Engineer: Which surface of the target, a DUF3846 domain-containing protein from Acetivibrio ethanolgignens, does this nanobody cover?

Target: MNSEYIRAYFLRASEGVVYKGYLSEITNSLKAKQEYVGGGIETFTLNDDLVLVGGRDAVVFGKTLNRALYDESGKFITAFAGNLLVVRYKGDEFDSILEEDVELVERLLKPIDRIACGTVFLKAIEELPEWKRASGESAD

Starting nanobody: QVQLVESGGGLVQVGGSLRLSCVVSGSAFDGNSVGWYRQAPGKRREMVADINSRGIPIYAGSVKGRFTISRDNAKKTSYLQMNNVKPEDTGVYYCRLNSDRPYWGQGTQVTVSS

The predicted pose of the binder on its target:
């Protein structure tokens, strides 16, 4: 079924403070994903079921670092900047993420501050206030 | 129209090597992750390896250290180098491209014999 909306795990970028991800809906279209990331999309497969979606040139455009990706053994792989979202795929369509997927996503994608001299610096996650979720904009 | 064509499958002895290729038609290859999945009879299709547009790979634990994924953006092609193959690597290997939706190739059979 080509659903009009799918559930995604949203990882919004924010300066200074890193907010916890949240589940919400997005139109299941390329345009909606492009608008969310602010440009062309880049995809990264997380596992059998999960795909990370981000901005193709987010780091080049100087967007804020958002999450560092680790493998299941805990080895750092790479970092992502700008707004991110995680969805499932099923067969030949993107599909809604499940609530049970969130634990794995949080384990693999850690909030990052910066990378300096080969060292990854992480920072604490804070809860995204409800009013920011509704607006989709940062109050920082 | 996005089309993916796998090649390079066949019969390989345990401990041997095989190289799979996936050619992607059209402009969908650029900017998108491409990967390899496999399915043994009666089993669910599982990820083997995936590589994003910047060349950053991810591997299933069962193939880490034995398989290497790479991509050639000029040729719009992904490669899967399978080394030290095991009987459990037997299956149909599918290429997948994540663009506006997942696109799949037709699959290529890999059979590991003792």
């Amino acid at each position: 079924m080509n659903s009009e909306y799918i559930r995604a795990y949203f990882l919004r970028a924010s300066e200074g403070v890193v907010y916890k991800g949240y589940l919400s809906e997005i139109t299941n279209s390329l345009k909606a994903k492009q608008e969310y990331v602010g440009g062309g999309i880049e995809t990264f497969t997380l596992n059998d079921d999960l795909v990370l979606v981000g901005g193709r040139d987010a780091v080049v455009f100087g967007k804020t670092l958002n999450r560092a990706l680790y493998d299941e053994s805990g080895k750092f792989i790479t970092a992502f900047a700008g707004n991110l979202l995680v969805v499932r795929y099923k067969g030949d369509e993107f599909d809604s993420i499940l609530e049970e997927d969130v634990e794995l996503v949080e384990r693999l994608l850690k909030p990052i501050d910066r990378i300096a001299c080969g060292t990854v610096f992480l920072k604490a996650i804070e809860e995204l206030p409800e009013w920011k979720r509704a607006s989709g904009e940062s109050a920082d | 129209q996005v089309q993916l064509v796998e090649s390079g499958g066949g019969l390989v002895q345990v401990g041997g090597s095989l190289r799979l290729s996936c050619v992607v038609s059209g402009s969908a290859f650029d900017g998108n992750s491409v990967g390899w999945y496999r399915q043994a009879p009666g089993k669910r299709r599982e990820m083997v390896a995936d590589i994003n547009s910047r060349g950053i790979p991810i591997y299933a634990g069962s193939v880490k250290g034995r398989f290497t994924i790479s991509r050639d953006n000029a040729k719009k092609t992904s490669y899967l180098q399978m080394n030290n193959v095991k009987p459990e690597d037997t299956g149909v290997y599918y290429c997948r491209l994540n663009s506006d939706r997942p696109y799949w190739g037709q699959g290529t059979q890999v059979t590991v014999s003792s």

Analyst: It covers the target strand from I41 to T45, neighbouring strand residues such as T78, Y89 and F94, and acidic loops carrying D49, D71 and D92. Numbering is sequential along each chain, with no antibody scheme. All structures and binding effects here are computed predictions rather than measurements.

Engineer: In the first trial, does the binder's N98E variant gain or lose affinity?

Analyst: It loses a great deal of predicted affinity. N98, in CDR3, makes a backbone hydrogen bond to target T43 and rests against T43 and F94. The variant has no reliable pose, but placing a charge beside that aromatic ring is plausibly costly. The start remains the working design.

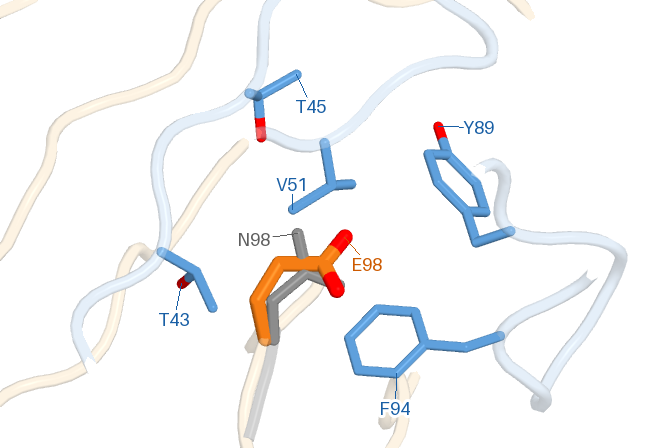
N98E laid onto the earlier pose near target T43, Y89 and F94, with the old side chain gray, the new one orange and target residues blue. Throughout, dashed lines are the polar contacts of just the one model drawn; the discussion ignores those that don't recur across predictions.

Engineer: Is D50Y+N98Y enhancing, neutral or detrimental?

Analyst: Strongly detrimental, by prediction. The binder's D50, in CDR2, hydrogen-bonds to target T45, while N98 lies against T43 on the same strand. The variant cannot be placed with confidence. Two large rings may crowd this strand, though neither change can be blamed alone.

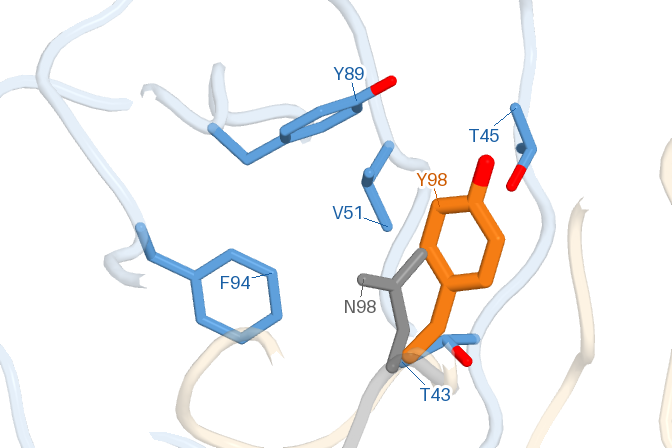
N98Y laid onto the earlier pose near target T43, T45, Y89 and F94.

Engineer: If P102S were the only difference, would binding remain the same?

Analyst: No, it is predicted to increase. This CDR3 proline lies against target Y89, D92, E93 and F94. Serine touches only D92, but pairs with it backbone to backbone, and the binder's W104 also gains a hydrogen bond to D92. Proline lacks a backbone NH, so supplying one may outweigh the hydrogen bonds lost from the binder's R96 to target T45 and Y89, and from its S33 backbone to T43. P102S enters the working design.

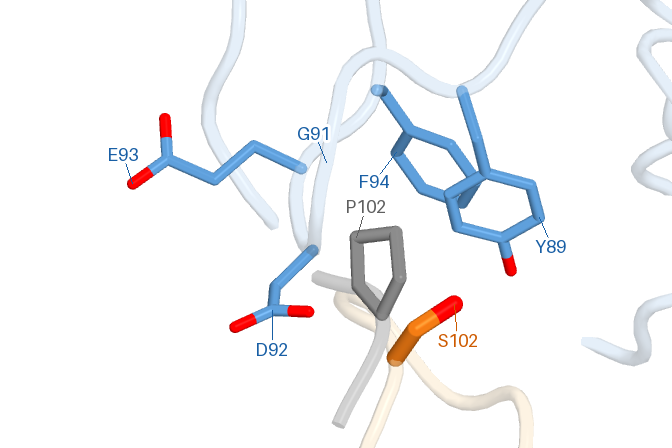
P102S beside target Y89, D92, E93 and F94.

Engineer: Does R54N gain or lose affinity?

Analyst: It loses predicted affinity. R54, in CDR2, forms a salt bridge with target E42. The shorter, neutral asparagine instead meets target L128, P129 and K132, suggesting a shifted pose. A positive charge probably helps hold this loop at E42.

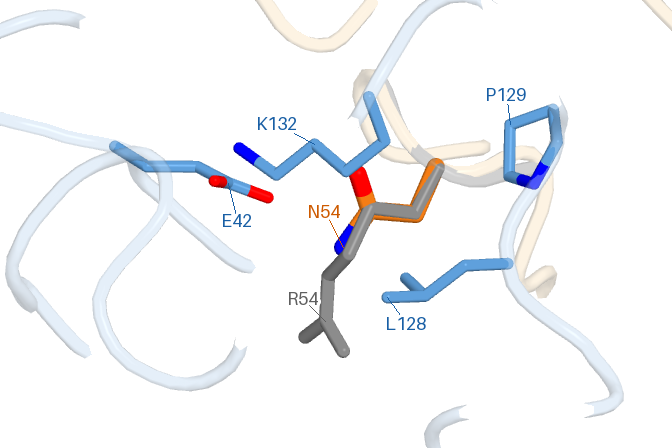
R54N with target E42, L128, P129 and K132, the old binder laid onto the new pose.

Engineer: How would you classify R96V+R101Y?

Analyst: As highly detrimental to modelled binding. In CDR3, R96 leans on target Y89 and R101 forms a salt bridge with target D92. No trustworthy pose emerges without them. Removing two positive charges near an acidic loop is a likely cost, but their shares are unknown.

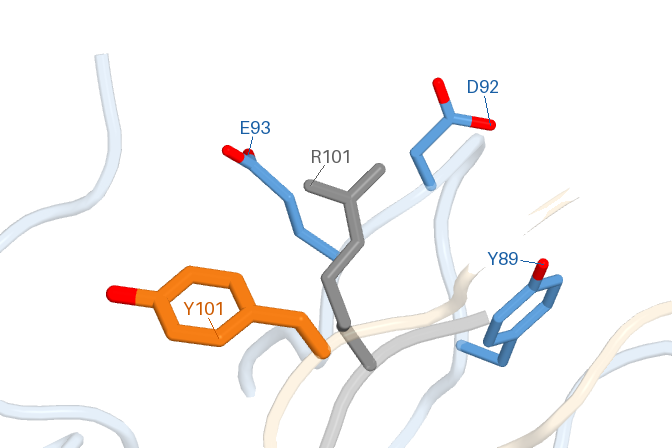
R101Y near target Y89, D92 and E93.

Engineer: With I58T+S102G as the only difference from the working design, would binding stay the same?

Analyst: No, it is expected to fall sharply. The binder's I58, in CDR2, sits against target F44 and I77, and threonine trades that nonpolar contact for a hydrogen bond to the T45 backbone. G102 keeps the backbone bond with target D92 but no longer nestles against it. The binder's K64 also loses its salt bridge with target D71. Poorer packing and a more flexible CDR3 could both contribute.

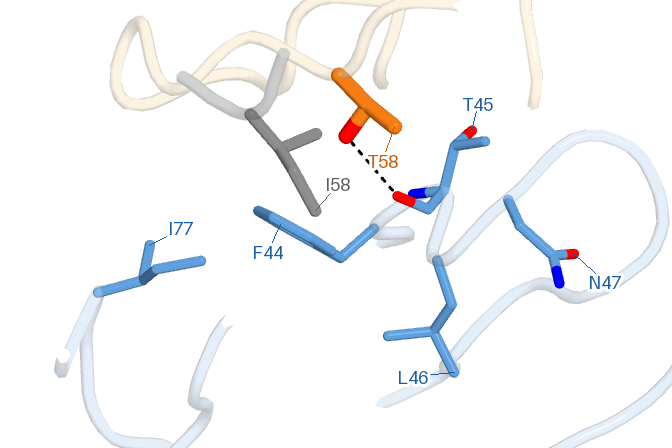
I58T beside target F44, T45 and I77.

Engineer: Does the D50T+S53G variant gain or lose affinity?

Analyst: It loses affinity in the prediction. In CDR2, T50 still touches target T45 but lacks aspartate's hydrogen bond, and G53 has no hydroxyl to offer target E42. The binder's S33 switches to bonds with the strand's backbone, while its framework links to target D48 and D71 disappear. The new bonds apparently fail to compensate.

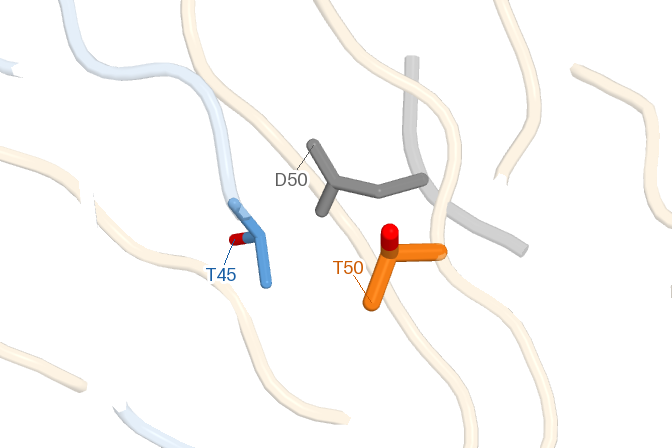
D50T beside target T45.

Engineer: Is I56L+I58D enhancing, neutral or detrimental?

Analyst: Detrimental, with a large predicted loss. Both CDR2 isoleucines cover target F44, with I56 also reaching T78 and I58 reaching I77. The variant's placement is uncertain. Burying aspartate on this largely nonpolar patch would be costly, although leucine's different branching may matter too.

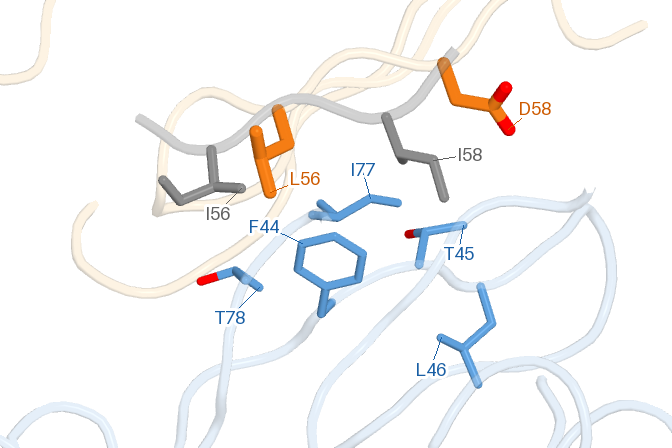
I56L+I58D near target F44, I77 and T78.

Engineer: Would I56Y+P57D leave binding the same?

Analyst: No, computed binding decreases. Y56 leaves target F44 and T78 for I77. The binder's P57 only grazes I77, and aspartate finds no lasting partner. The binder's R54 gains contacts with target A79 and F80, but its S53 loses the hydrogen bond to E42 and its K64 the bridge to D71. CDR2 seems to settle less favorably.

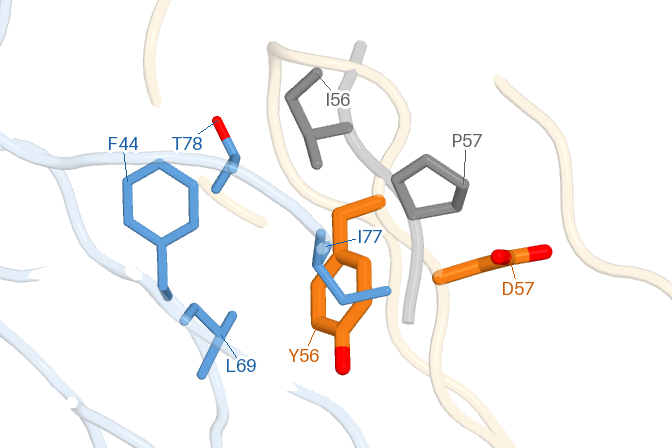
I56Y+P57D near target F44, I77 and T78.

Engineer: Does S33G+N52D gain or lose affinity?

Analyst: It loses modelled affinity. Glycine removes a CDR1 hydrogen bond to target T43. In CDR2, D52 still lies against target F44 but brings a negative charge near E42, and the binder's R54 loses its salt bridge there. Repulsion and the missing hydrogen bond are both plausible causes.

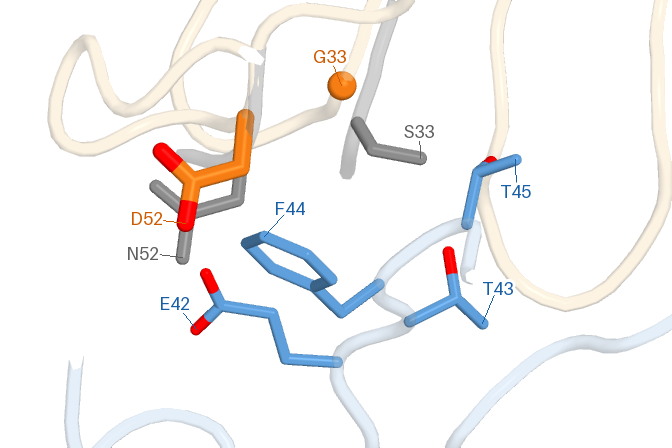
S33G+N52D along target E42, T43, F44 and T45.

Engineer: How would you classify I56F alone?

Analyst: As detrimental to predicted affinity. Phenylalanine keeps target F44 and T78 and adds I77. However, the binder's I58 comes away from F44, and its framework residues M47 and K64 lose their bonds to target D48 and D71. The larger ring may gain its own contact by displacing others.

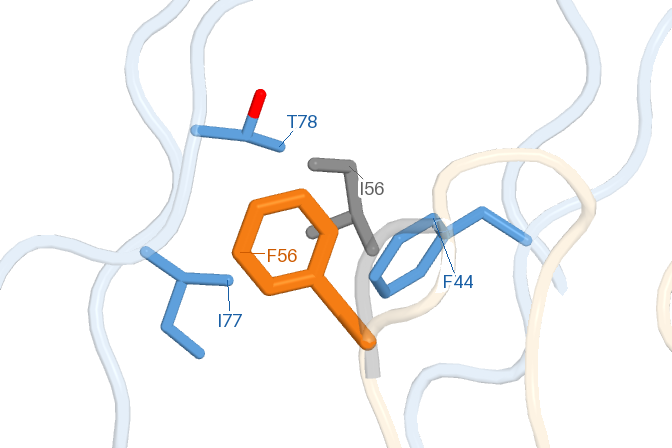
I56F against target F44, I77 and T78.

Engineer: If G31K+N98V were the only difference, would binding remain the same?

Analyst: No, it is expected to increase. In CDR1, G31 hardly reaches the target, whereas lysine lies along target R56. N98, in the working design, hydrogen-bonds to target T43, T45 and Y89, and valine replaces those bonds with packing against T43, Y89 and F94. A compact nonpolar group may suit this aromatic site better than glutamate or bulky tyrosine, but this trial cannot divide the credit. Both changes are carried forward.

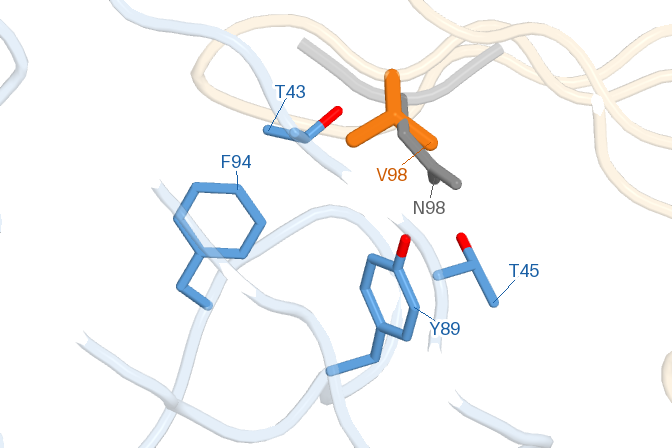
N98V among target T43, T45, Y89 and F94.

Engineer: Does R54K+S102I gain or lose affinity?

Analyst: It gains predicted affinity. K54 preserves the salt bridge with target E42. I102 keeps serine's backbone bond with target D92 and recovers the contacts with Y89, E93 and F94 seen with proline. The binder's W104 now meets target Y89 as V98 leaves it, and bonds to the G91 backbone instead of D92. Isoleucine plausibly combines the merits of serine and proline, though lysine may contribute. Both changes join the working design.

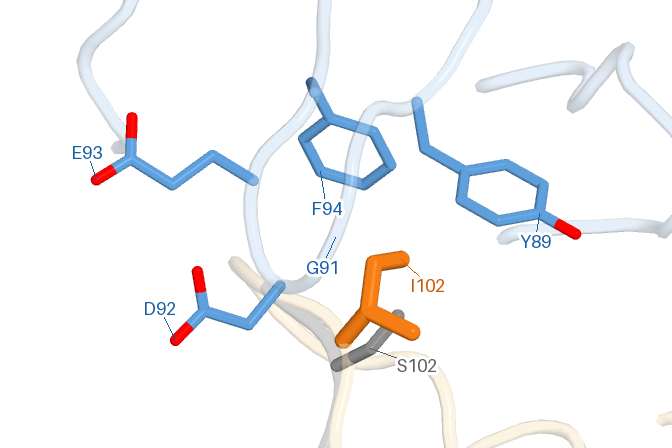
S102I against target Y89, D92, E93 and F94.

Engineer: Is I56L+R101W enhancing, neutral or detrimental?

Analyst: Severely detrimental in the prediction. The binder's I56 fits against target F44 and T78, and its R101 pairs with target D92, a salt bridge tryptophan cannot make. There is no dependable pose to show whether the altered shape or the lost charge matters more.

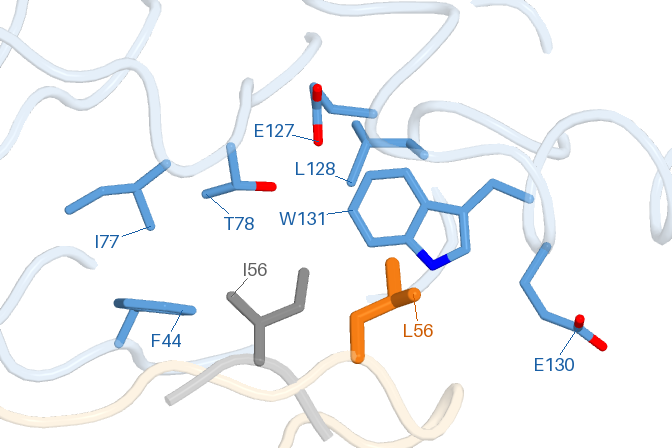
I56L with target F44, I77, T78, L128 and W131.

Engineer: Would binding stay the same with S33R+I102V?

Analyst: No, it is predicted to drop steeply. The binder's small S33 hydrogen-bonds to target T43, and its I102 spans target Y89 and D92 through F94. The variant's pose is unresolved. Arginine may be too long to fit against the strand, but a cost from trimming isoleucine to valine cannot be excluded.

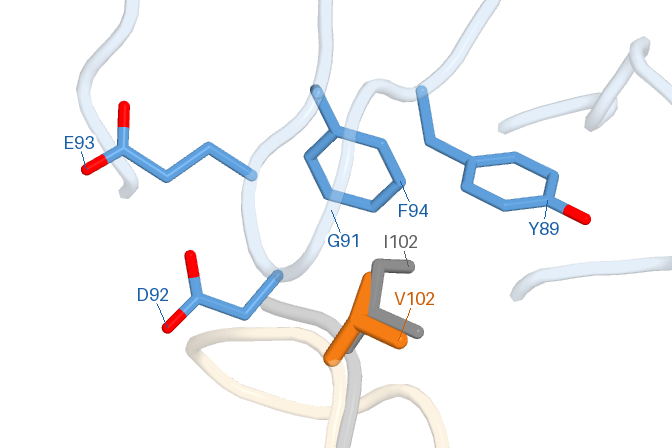
I102V laid onto the earlier pose near target Y89, D92, E93 and F94.

Engineer: Does D50Y+R101L gain or lose affinity?

Analyst: It suffers a large loss of computed affinity. The changes remove the aspartate that bonds to target T45 and the arginine that pairs with target D92, and no convincing pose remains. Every trial altering either binder position fares worse, suggesting that these polar contacts matter, although neither is changed alone.

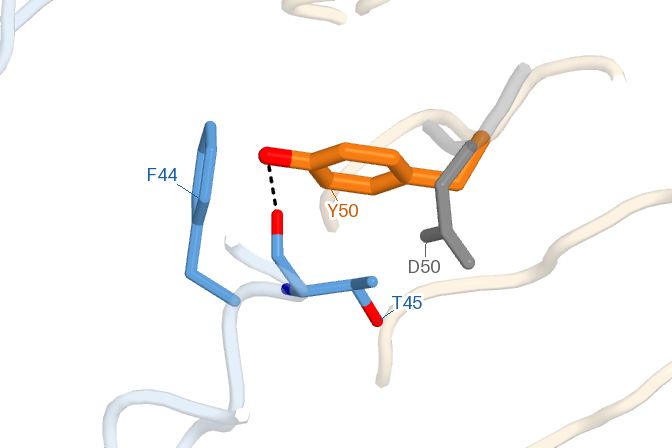
D50Y near target F44 and T45.

Engineer: Which design is best overall?

Analyst: The one carrying G31K+R54K+N98V+P102I, which is predicted to bind far better than the start.

Final nanobody: QVQLVESGGGLVQVGGSLRLSCVVSGSAFDKNSVGWYRQAPGKRREMVADINSKGIPIYAGSVKGRFTISRDNAKKTSYLQMNNVKPEDTGVYYCRLVSDRIYWGQGTQVTVSS

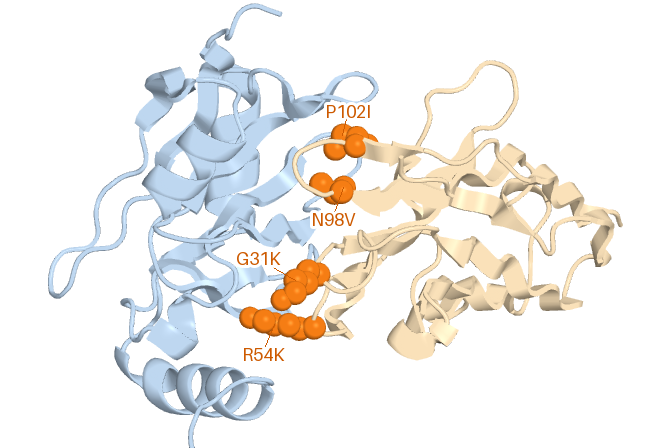
The whole final complex, with the target pale blue, the binder pale orange and side chains that differ from the start as orange spheres.

Engineer: What does this target want from a binder?

Analyst: In CDR3, the predictions favor a compact nonpolar side chain at 98, against target T43 and F94. At 102 they favor a residue that can bond backbone to backbone with target D92, ideally one like isoleucine that also covers Y89 and F94. In CDR2, isoleucines at 56 and 58 suit the patch around target F44.

Around those contacts, they favor positive charges at binder positions 54 and 101, facing target E42 and D92, and short hydrogen-bonding side chains at 33, 50 and 53, facing T43, T45 and E42. The best design also has K31 against target R56, keeps R96 and W104 on target Y89, and retains framework salt bridges from R44 and K64 to target D49 and D71.

The predictions argue against glutamate at 98, asparagine at 54 and aromatic rings at 56. Less certainly, because the evidence comes from paired changes, they also disfavor aspartate at 52 or 58, bulky side chains at 33, 50 or 98, and losing the charge at 101.